# Editing a minibinder against a core-binding domain

The surface this binder covers runs across the strands, loops and helices of its target, a core-binding (CB) domain-containing protein from Acidimicrobiaceae. It mixes hydrophobic side chains with exposed backbone and scattered charges. The binder is a 66-residue miniprotein with three helices.

Target sequence: MGSLRLRTPPDVWELRLYMGRDANGRVHHKHTTFIGSKRAAERELARLSIEFESSALPTQNERTLWGAKTTFNDAILAWKQNGWQDLSPKTVSDYESLYRIHIRDKVGQTPIAKIGVFEIEAYFRSLSERGLGASGIRQVRAILHKAARLAGKWSGGVIPNPVSLVDLLKSSTKKSQVKSPALE

Starting binder: SFEEFRRLFAAEGASKEFDIIMRYSRQYLAAAERNGVATPENVEVLLDSARVPLRSALRYIRAANQ

Folding the sequences together gives this model.
């Protein structure tokens, strides 16, 4: 019912599961990507094969409007169009000002999937260096975080949230390594 | 490879950071599969969503450890 293929050596596998034929006679497969050892990938393929036998045949969606070129500007526009209707006029005005001044022509043009954690921190540092206060930086971060989170939700998981990842890494890397006064 | 990244993060004392990035990336891959949007193009986006932060974080961690 399924097959295993090494998509990207040595540890990125494609799991291919035969799903059947649709009403038009087209054969459908479900493709799952697994990162890990071959043995772990084989176990996951076996698990998925059992799950398919116990469930209705899923419908596969082949396209989304979200992809490798999706920018923060794209995500913010989609959020504005689908999420700002319930915000107060003051909140909308503040968001539009922060977007225009600090995001649109800067990080807003960056593909979300291509920005690294160091680059996001450098961006926020640049805002501080240009005189934006801590409250304004927190608001810009919140705008980027929310837009990416919604794009991830609406794309079905295609668009990552690098702002959330930075937050997770900062809580891990900023835990104190206090040197004892006795040094060991 | 992701195993090579694992070794490099471990050498910098940053295995927890590697695990955080990998769990984050696996969550998005799993969601894309559940939602039927894991096309080859989208999977490459998601693999890059792991590789980009791994390279970026490793550079930052090495600079901080110098």
């Amino acid at each position: 019912m399924g097959s295993l293929r090494l998509r990207t050596p040595p540890d990125v596998w494609e799991l291919r599961l035969y799903m059947g034929r649709d009403a038009n006679g087209r054969v459908h497969h479900k493709h799952t990507t697994f990162i890990g050892s071959k043995r772990a990938a084989e176990r996951e393929l076996a698990r998925l094969s059992i799950e398919f036998e116990s469930s209705a045949l899923p419908t596969q969606n082949e396209r989304t409007l979200w992809g490798a070129k999706t920018t923060f500007n794209d995500a913010i526009l989609a959020w504005k169009q689908n999420g700002w209707q319930d915000l107060s006029p003051k909140t909308v005005s503040d968001y539009e000002s922060l977007y225009r001044i600090h995001i649109r022509d800067k990080v807003g043009q960056t593909p979300i999937a291509k920005i690294g954690v160091f680059e996001i921190e450098a961006y926020f540092r640049s805002l501080s260096e240009r005189g934006l206060g801590a409250s304004g930086i927190r608001q810009v971060r919140a705008i980027l975080h929310k837009a990416a989170r919604l794009a991830g939700k609406w794309s079905g998981g295609v668009i990552p949230n690098p702002v959330s990842l930075v937050d997770l890494l900062k809580s891990s890397t900023k835990k104190s390594q206090v040197k004892s006064p006795a040094l060991e | 490879s992701f195993e090579e990244f694992r070794r490099l993060f471990a050498a910098e004392g940053a295995s927890k950071e590697f695990d955080i990035i990998m769990r984050y990336s696996r969550q998005y891959l799993a969601a894309a599969e559940r939602n039927g949007v894991a096309t080859p193009e989208n999977v490459e986006v998601l693999l890059d969503s792991a590789r980009v932060p791994l390279r970026s974080a490793l550079r930052y961690i090495r600079a901080a450890n110098q």

Each variant is built from the working design, the best so far, and compared with it. All structures and changes in binding here come from computation, with nothing measured in the lab.

## D48N and V52I

Problem: Binder D48, in helix 3, has no lasting target contact, while nearby V52 rests against target K114 and I115. What happens when D48N removes a charge and V52I adds a carbon?

Solution: Predicted affinity falls, and the pair is dropped. N48 still has no steady partner. I52 keeps target K114 but loses I115, although binder S49 gains a hydrogen bond to the backbone of target A113. Isoleucine may fit less neatly than valine, but either edit could be responsible.

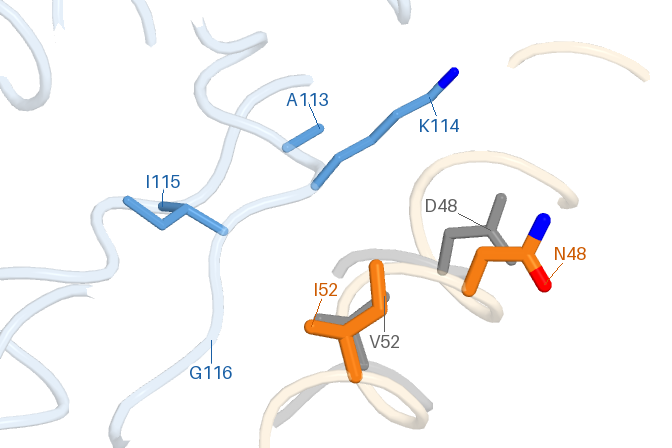
V52I and D48N near target A113 to G116, with old side chains in gray, new ones in orange and target residues in blue. Each close-up shows one of several predicted models, with close polar atoms joined by dashes; the text follows the consensus of the predictions, so the two can differ.

## E3S

Problem: In helix 1, binder E3 hydrogen-bonds to target D11 through its backbone. How does a small, neutral serine fare there?

Solution: The starting design stays, because predicted affinity falls. S3 keeps the backbone bond and adds a side-chain bond to target D11, while binder R26 and L47 gain contacts around target I35. These gains do not explain the decline.

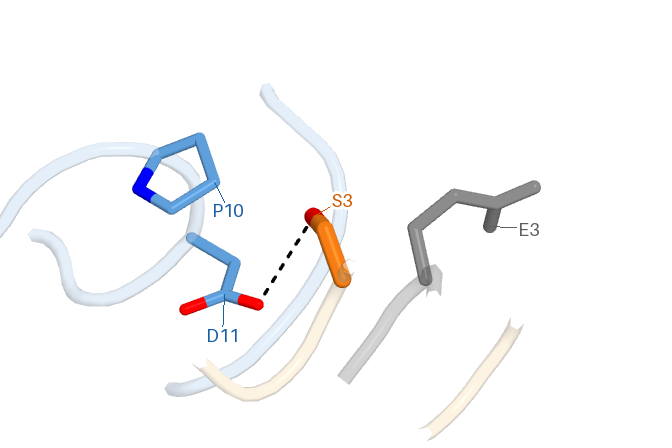
E3S beside target P10 and D11.

## Y24L and N42L

Problem: Binder Y24, in helix 2, touches target N161 and L165 and hydrogen-bonds to the N161 backbone. Binder N42, in helix 3, meets target V158. What does leucine at both positions do?

Solution: Predicted affinity falls sharply, and neither edit is kept. The binder can no longer be placed reliably, so there are no new contacts to read. Both edits remove a polar group, but their effects cannot be separated.

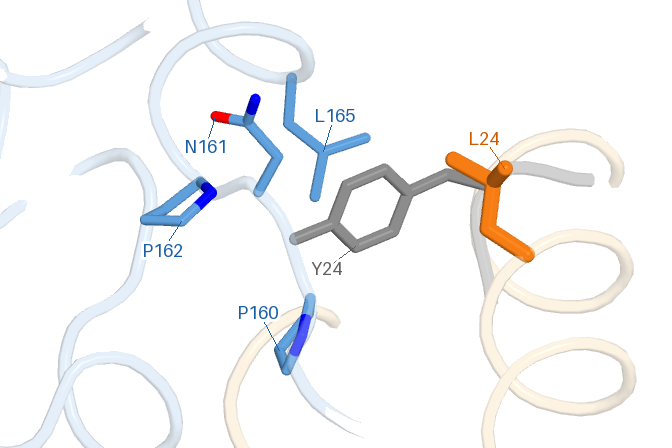
Y24L near target P160, N161, P162 and L165.

## E44I and L47D

Problem: On helix 3, binder E44 forms a salt bridge with target R7, and binder L47 lies against target V12. How does the interface respond to a hydrophobic E44I and an acidic L47D?

Solution: A steep fall in predicted affinity rules out the pair, and the binding position becomes uncertain. Isoleucine cannot form the salt bridge, and an aspartate buried beside valine would give up water for little return. Either mismatch could contribute.

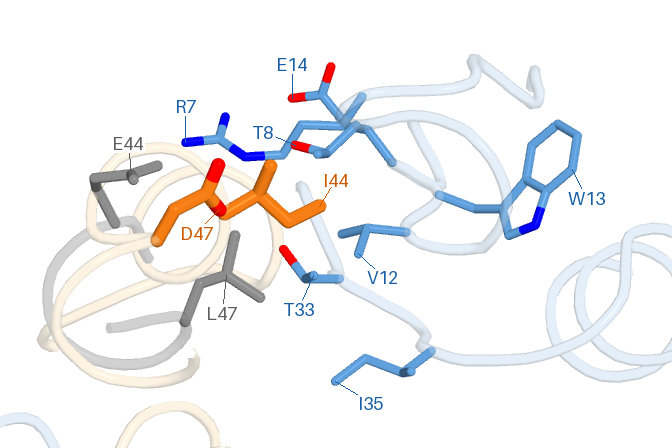
L47D and E44I, laid onto the earlier design's pose, near target R7, V12, T33 and I35.

## Y60F

Problem: Late in helix 3, binder Y60 leans on target F118. What follows when Y60F removes its hydroxyl?

Solution: Predicted affinity falls, so tyrosine stays. F60 holds no persistent target contact. The hydroxyl may help position the ring, although it has no modelled hydrogen bond to the target.

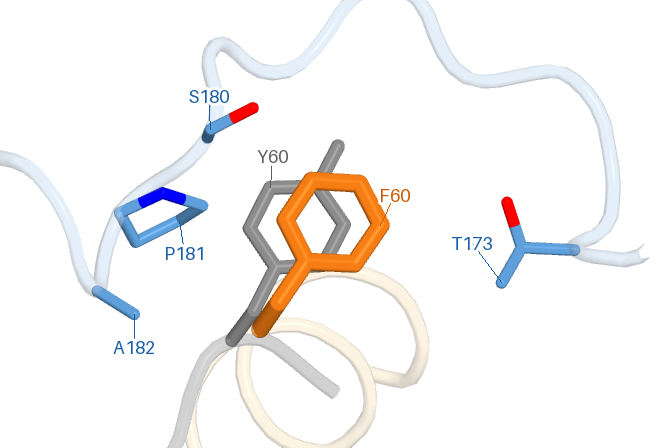
Y60F, with the old binder laid onto the new pose, near target T173, S180, P181 and A182.

## Y28N and S49Y

Problem: Binder Y28, in helix 2, covers target G157, I159 and P160 and hydrogen-bonds to the N161 backbone. Binder S49, in helix 3, also touches target P160. What if Y28N removes one ring and S49Y supplies another?

Solution: Predicted affinity rises, and this variant becomes the working design. N28 only grazes target G157 and P160. Y49 reaches target A68, A113, V158 and P160, with a hydrogen bond to the A68 backbone. Elsewhere, binder R26 and E33 gain bonds to the target's strand backbone, while binder A32 loses its bond to target G156. The gain could come from filling space at 49, relieving crowding at 28, or both.

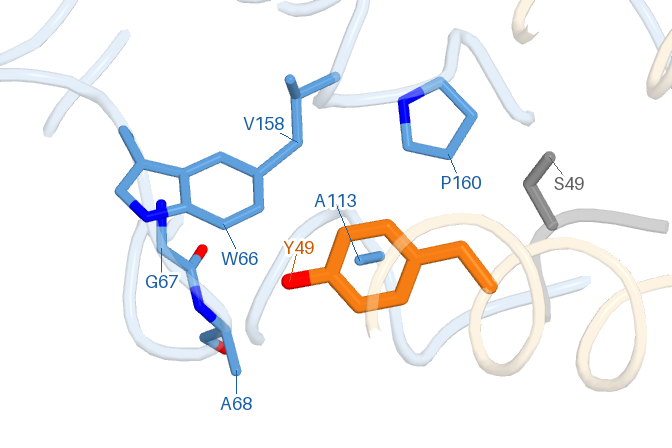
S49Y among target W66, G67, A68, A113, V158 and P160.

## Y60F in the edited binder

Problem: Binder Y60 now touches target V117, F118 and E121. How does Y60F fare in this setting?

Solution: This time predicted affinity falls a long way, and the edit is discarded. No dependable binding arrangement emerges. Both results point to a role for the hydroxyl, perhaps because a polar tip suits a patch bordered by target E121.

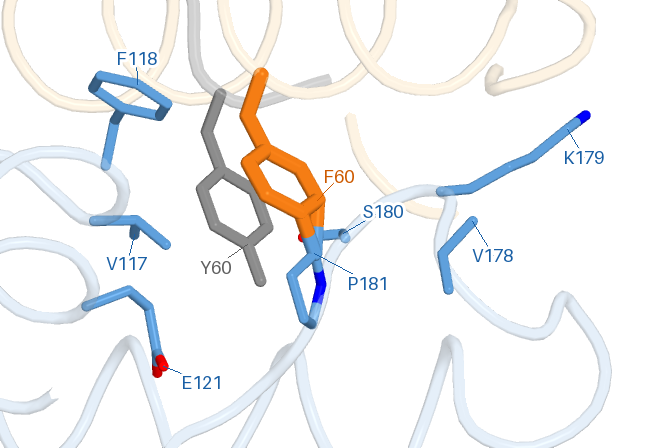
Y60F near target V117, F118 and E121.

## P53Q

Problem: Binder P53 sits within helix 3, against target L165. What does the longer, polar glutamine of P53Q do there?

Solution: The edit joins the working design, as predicted affinity rises. Q53 keeps target L165 and hydrogen-bonds to the backbone of target I115. Nearby, binder Y49 gains target P162, though a few contacts elsewhere disappear. Proline lacks the backbone NH that helices use for hydrogen bonding, so glutamine probably steadies the helix as well as reaching a new partner.

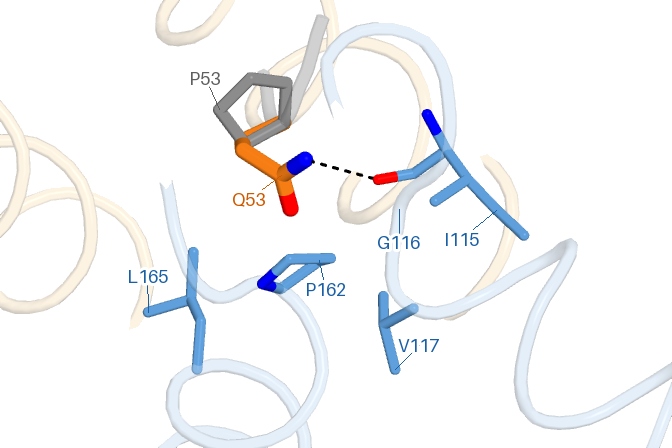
P53Q beside target I115, G116, V117, P162 and L165.

## G36S and S56N

Problem: Binder G36, in the loop between helices 2 and 3, has no regular target partner. Binder S56, in helix 3, touches target G116 and hydrogen-bonds to E119 and the backbone of V117 and F118. What comes of enlarging both, with G36S and S56N?

Solution: Predicted affinity falls heavily, and the pair is set aside. S36 touches target Q60 and bonds to the backbone of target T59. N56 keeps its bond to target F118 but loses those to V117 and E119. Serine's short hydroxyl probably fits this network better, although losing glycine's flexibility in the loop could also matter.

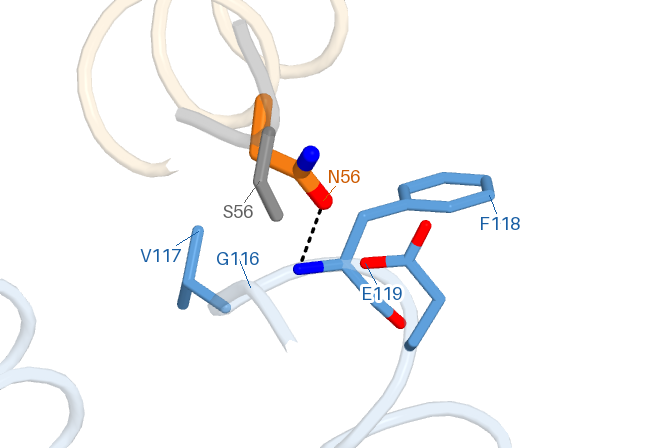
S56N beside target G116, V117, F118 and E119.

## I21Y

Problem: Binder I21, in helix 2, lies against target L165 and L169. How does the aromatic ring of I21Y compare?

Solution: Predicted affinity holds about level, so isoleucine remains. Y21 touches the same leucines. Binder Y60 and I61 pick up target L169 as binder I20 loses it, suggesting that the ring mostly redistributes the packing.

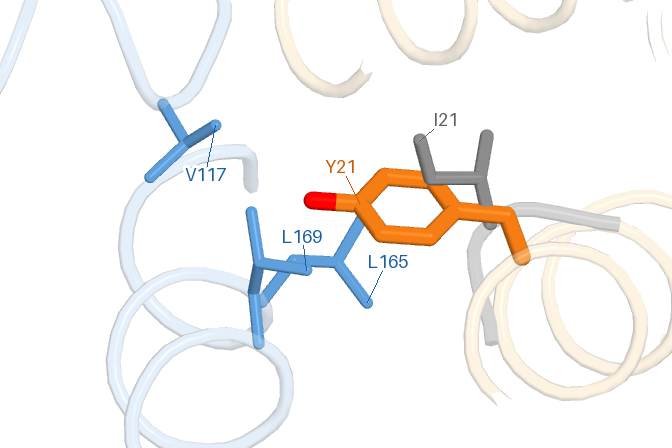
I21Y near target V117, L165 and L169.

## Y24A

Problem: Binder Y24 still touches target L165 and hydrogen-bonds to the backbone of target N161. What happens when Y24A trims it to a methyl group?

Solution: Predicted affinity rises, and Y24A is carried forward. A24 merely brushes target L165, but the rest of helix 2 gains contacts. Binder N28 settles against target P160 and bonds to the G157 backbone, and binder A32 recovers its backbone bond with target G156. Removing bulk may let the helix seat better along this loop. The earlier leucine was bulkier, came with N42L and sat in a different background, so it did not test the same thing.

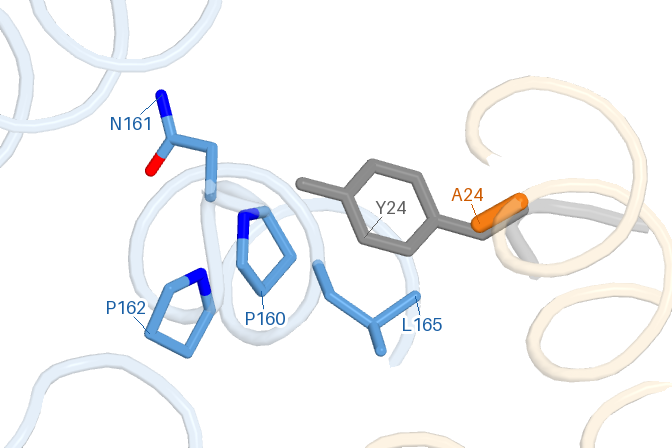
Y24A near target P160, N161, P162 and L165.

## Y49A

Problem: Binder Y49 now contacts target A113, P160 and P162. What does the same trimming do here?

Solution: There is little change in predicted affinity, and the working design keeps Y49. A49 still reaches target A113 and P160, while a few helix 2 contacts lapse. The ring appears dispensable at this stage, which cautions against crediting the earlier gain to S49Y alone.

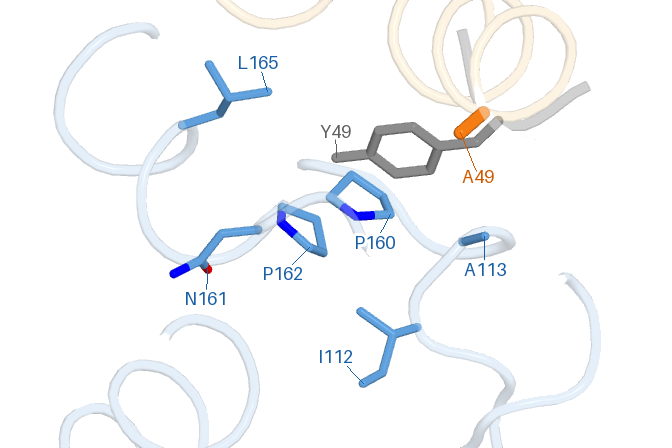
Y49A near target A113, P160 and P162.

## A63L

Problem: Binder A63, near the end of helix 3, has no sustained contact with the target. What does a longer leucine do?

Solution: Predicted affinity stays much the same, and A63L is not adopted. L63 reaches target F118, but binder Y60 already touches that ring, so extra coverage may be worth little.

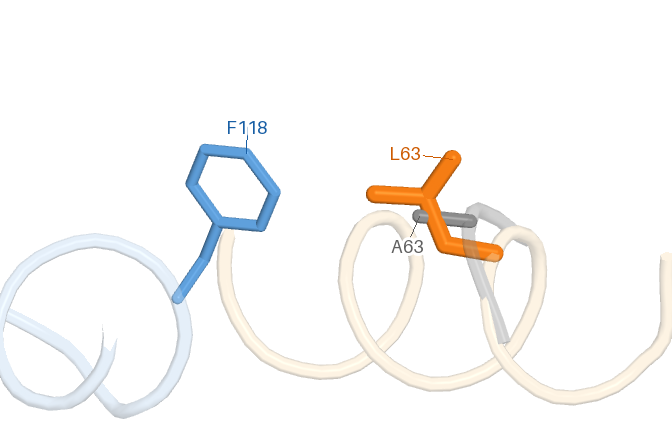
A63L beside target F118.

## S1N

Problem: The binder's first residue, S1, touches target P10. How does asparagine fare at this tip?

Solution: Serine stays, with predicted affinity essentially unchanged. N1 drifts out of steady contact, and the salt bridge from binder E44 to target R7 also disappears. Neither contact seems decisive here.

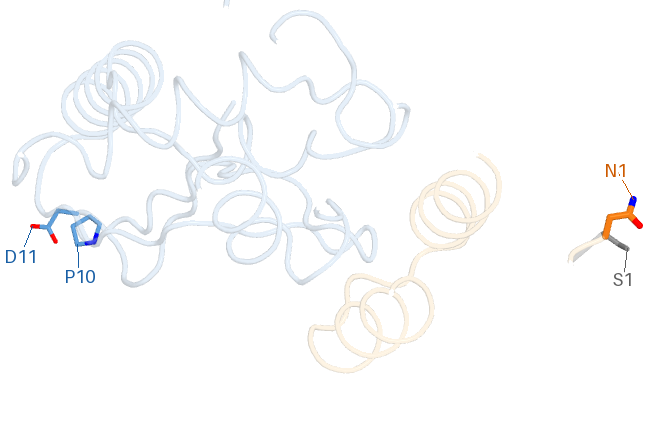
S1N near target P10 and D11.

## N28V and A64H

Problem: Binder N28 touches target P160 and bonds to the G157 backbone, while binder A64, late in helix 3, skims target Q177. What do N28V and A64H do together?

Solution: Predicted affinity falls, and both edits are left out. H64 bonds to target Q177 through its own backbone, but V28 only grazes target G157, and binder A32 loses its bond to target G156. Valine's side chain cannot hydrogen-bond, which may loosen helix 2, though A64H could share the responsibility.

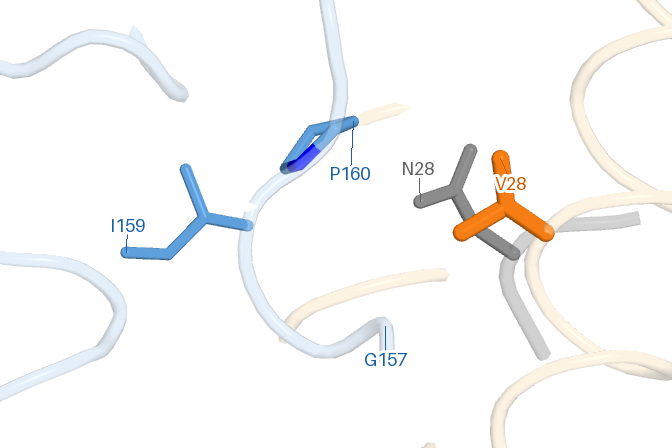
N28V beside target G157, I159 and P160.

## The final design

The best design carries Y24A, Y28N, S49Y and P53Q. Its predicted affinity is far above the starting binder's, and its interface is modelled with confidence.

Final binder: SFEEFRRLFAAEGASKEFDIIMRASRQNLAAAERNGVATPENVEVLLDYARVQLRSALRYIRAANQ

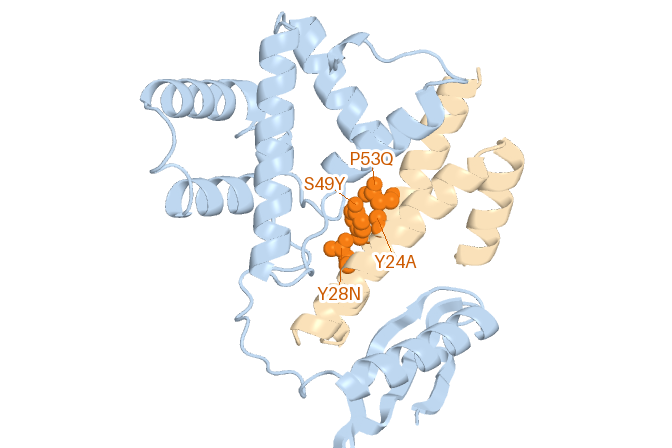
The whole final complex, with the target in pale blue, the binder in pale orange and the changed side chains as orange spheres.

## What this target wants

The predictions favor polar side chains that fit the target's exposed backbone. Binder N28 bonds to target G157, Q53 to I115, and S56 to V117 and F118 as well as the E119 side chain. A small alanine at binder position 24 appears to help helix 2 settle, and position 60 prefers tyrosine beside target V117, F118 and E121.

Hydrophobic contacts carry much of the remaining modelled interface. Binder F2 and L47 meet target V12 and I35, L46 meets V158, V52 meets I115, and I20 and I21 cover the patch formed by L165, L168 and L169. Binder positions 21, 49 and 63 tolerate different sizes, with no clear reward for extra bulk.

The predictions argue most clearly against phenylalanine at binder position 60, and also disfavor serine at 3 and proline at 53. More tentatively, since these came from paired edits, they discourage a charge at 47, a larger side chain at 56 and a nonpolar one at 28.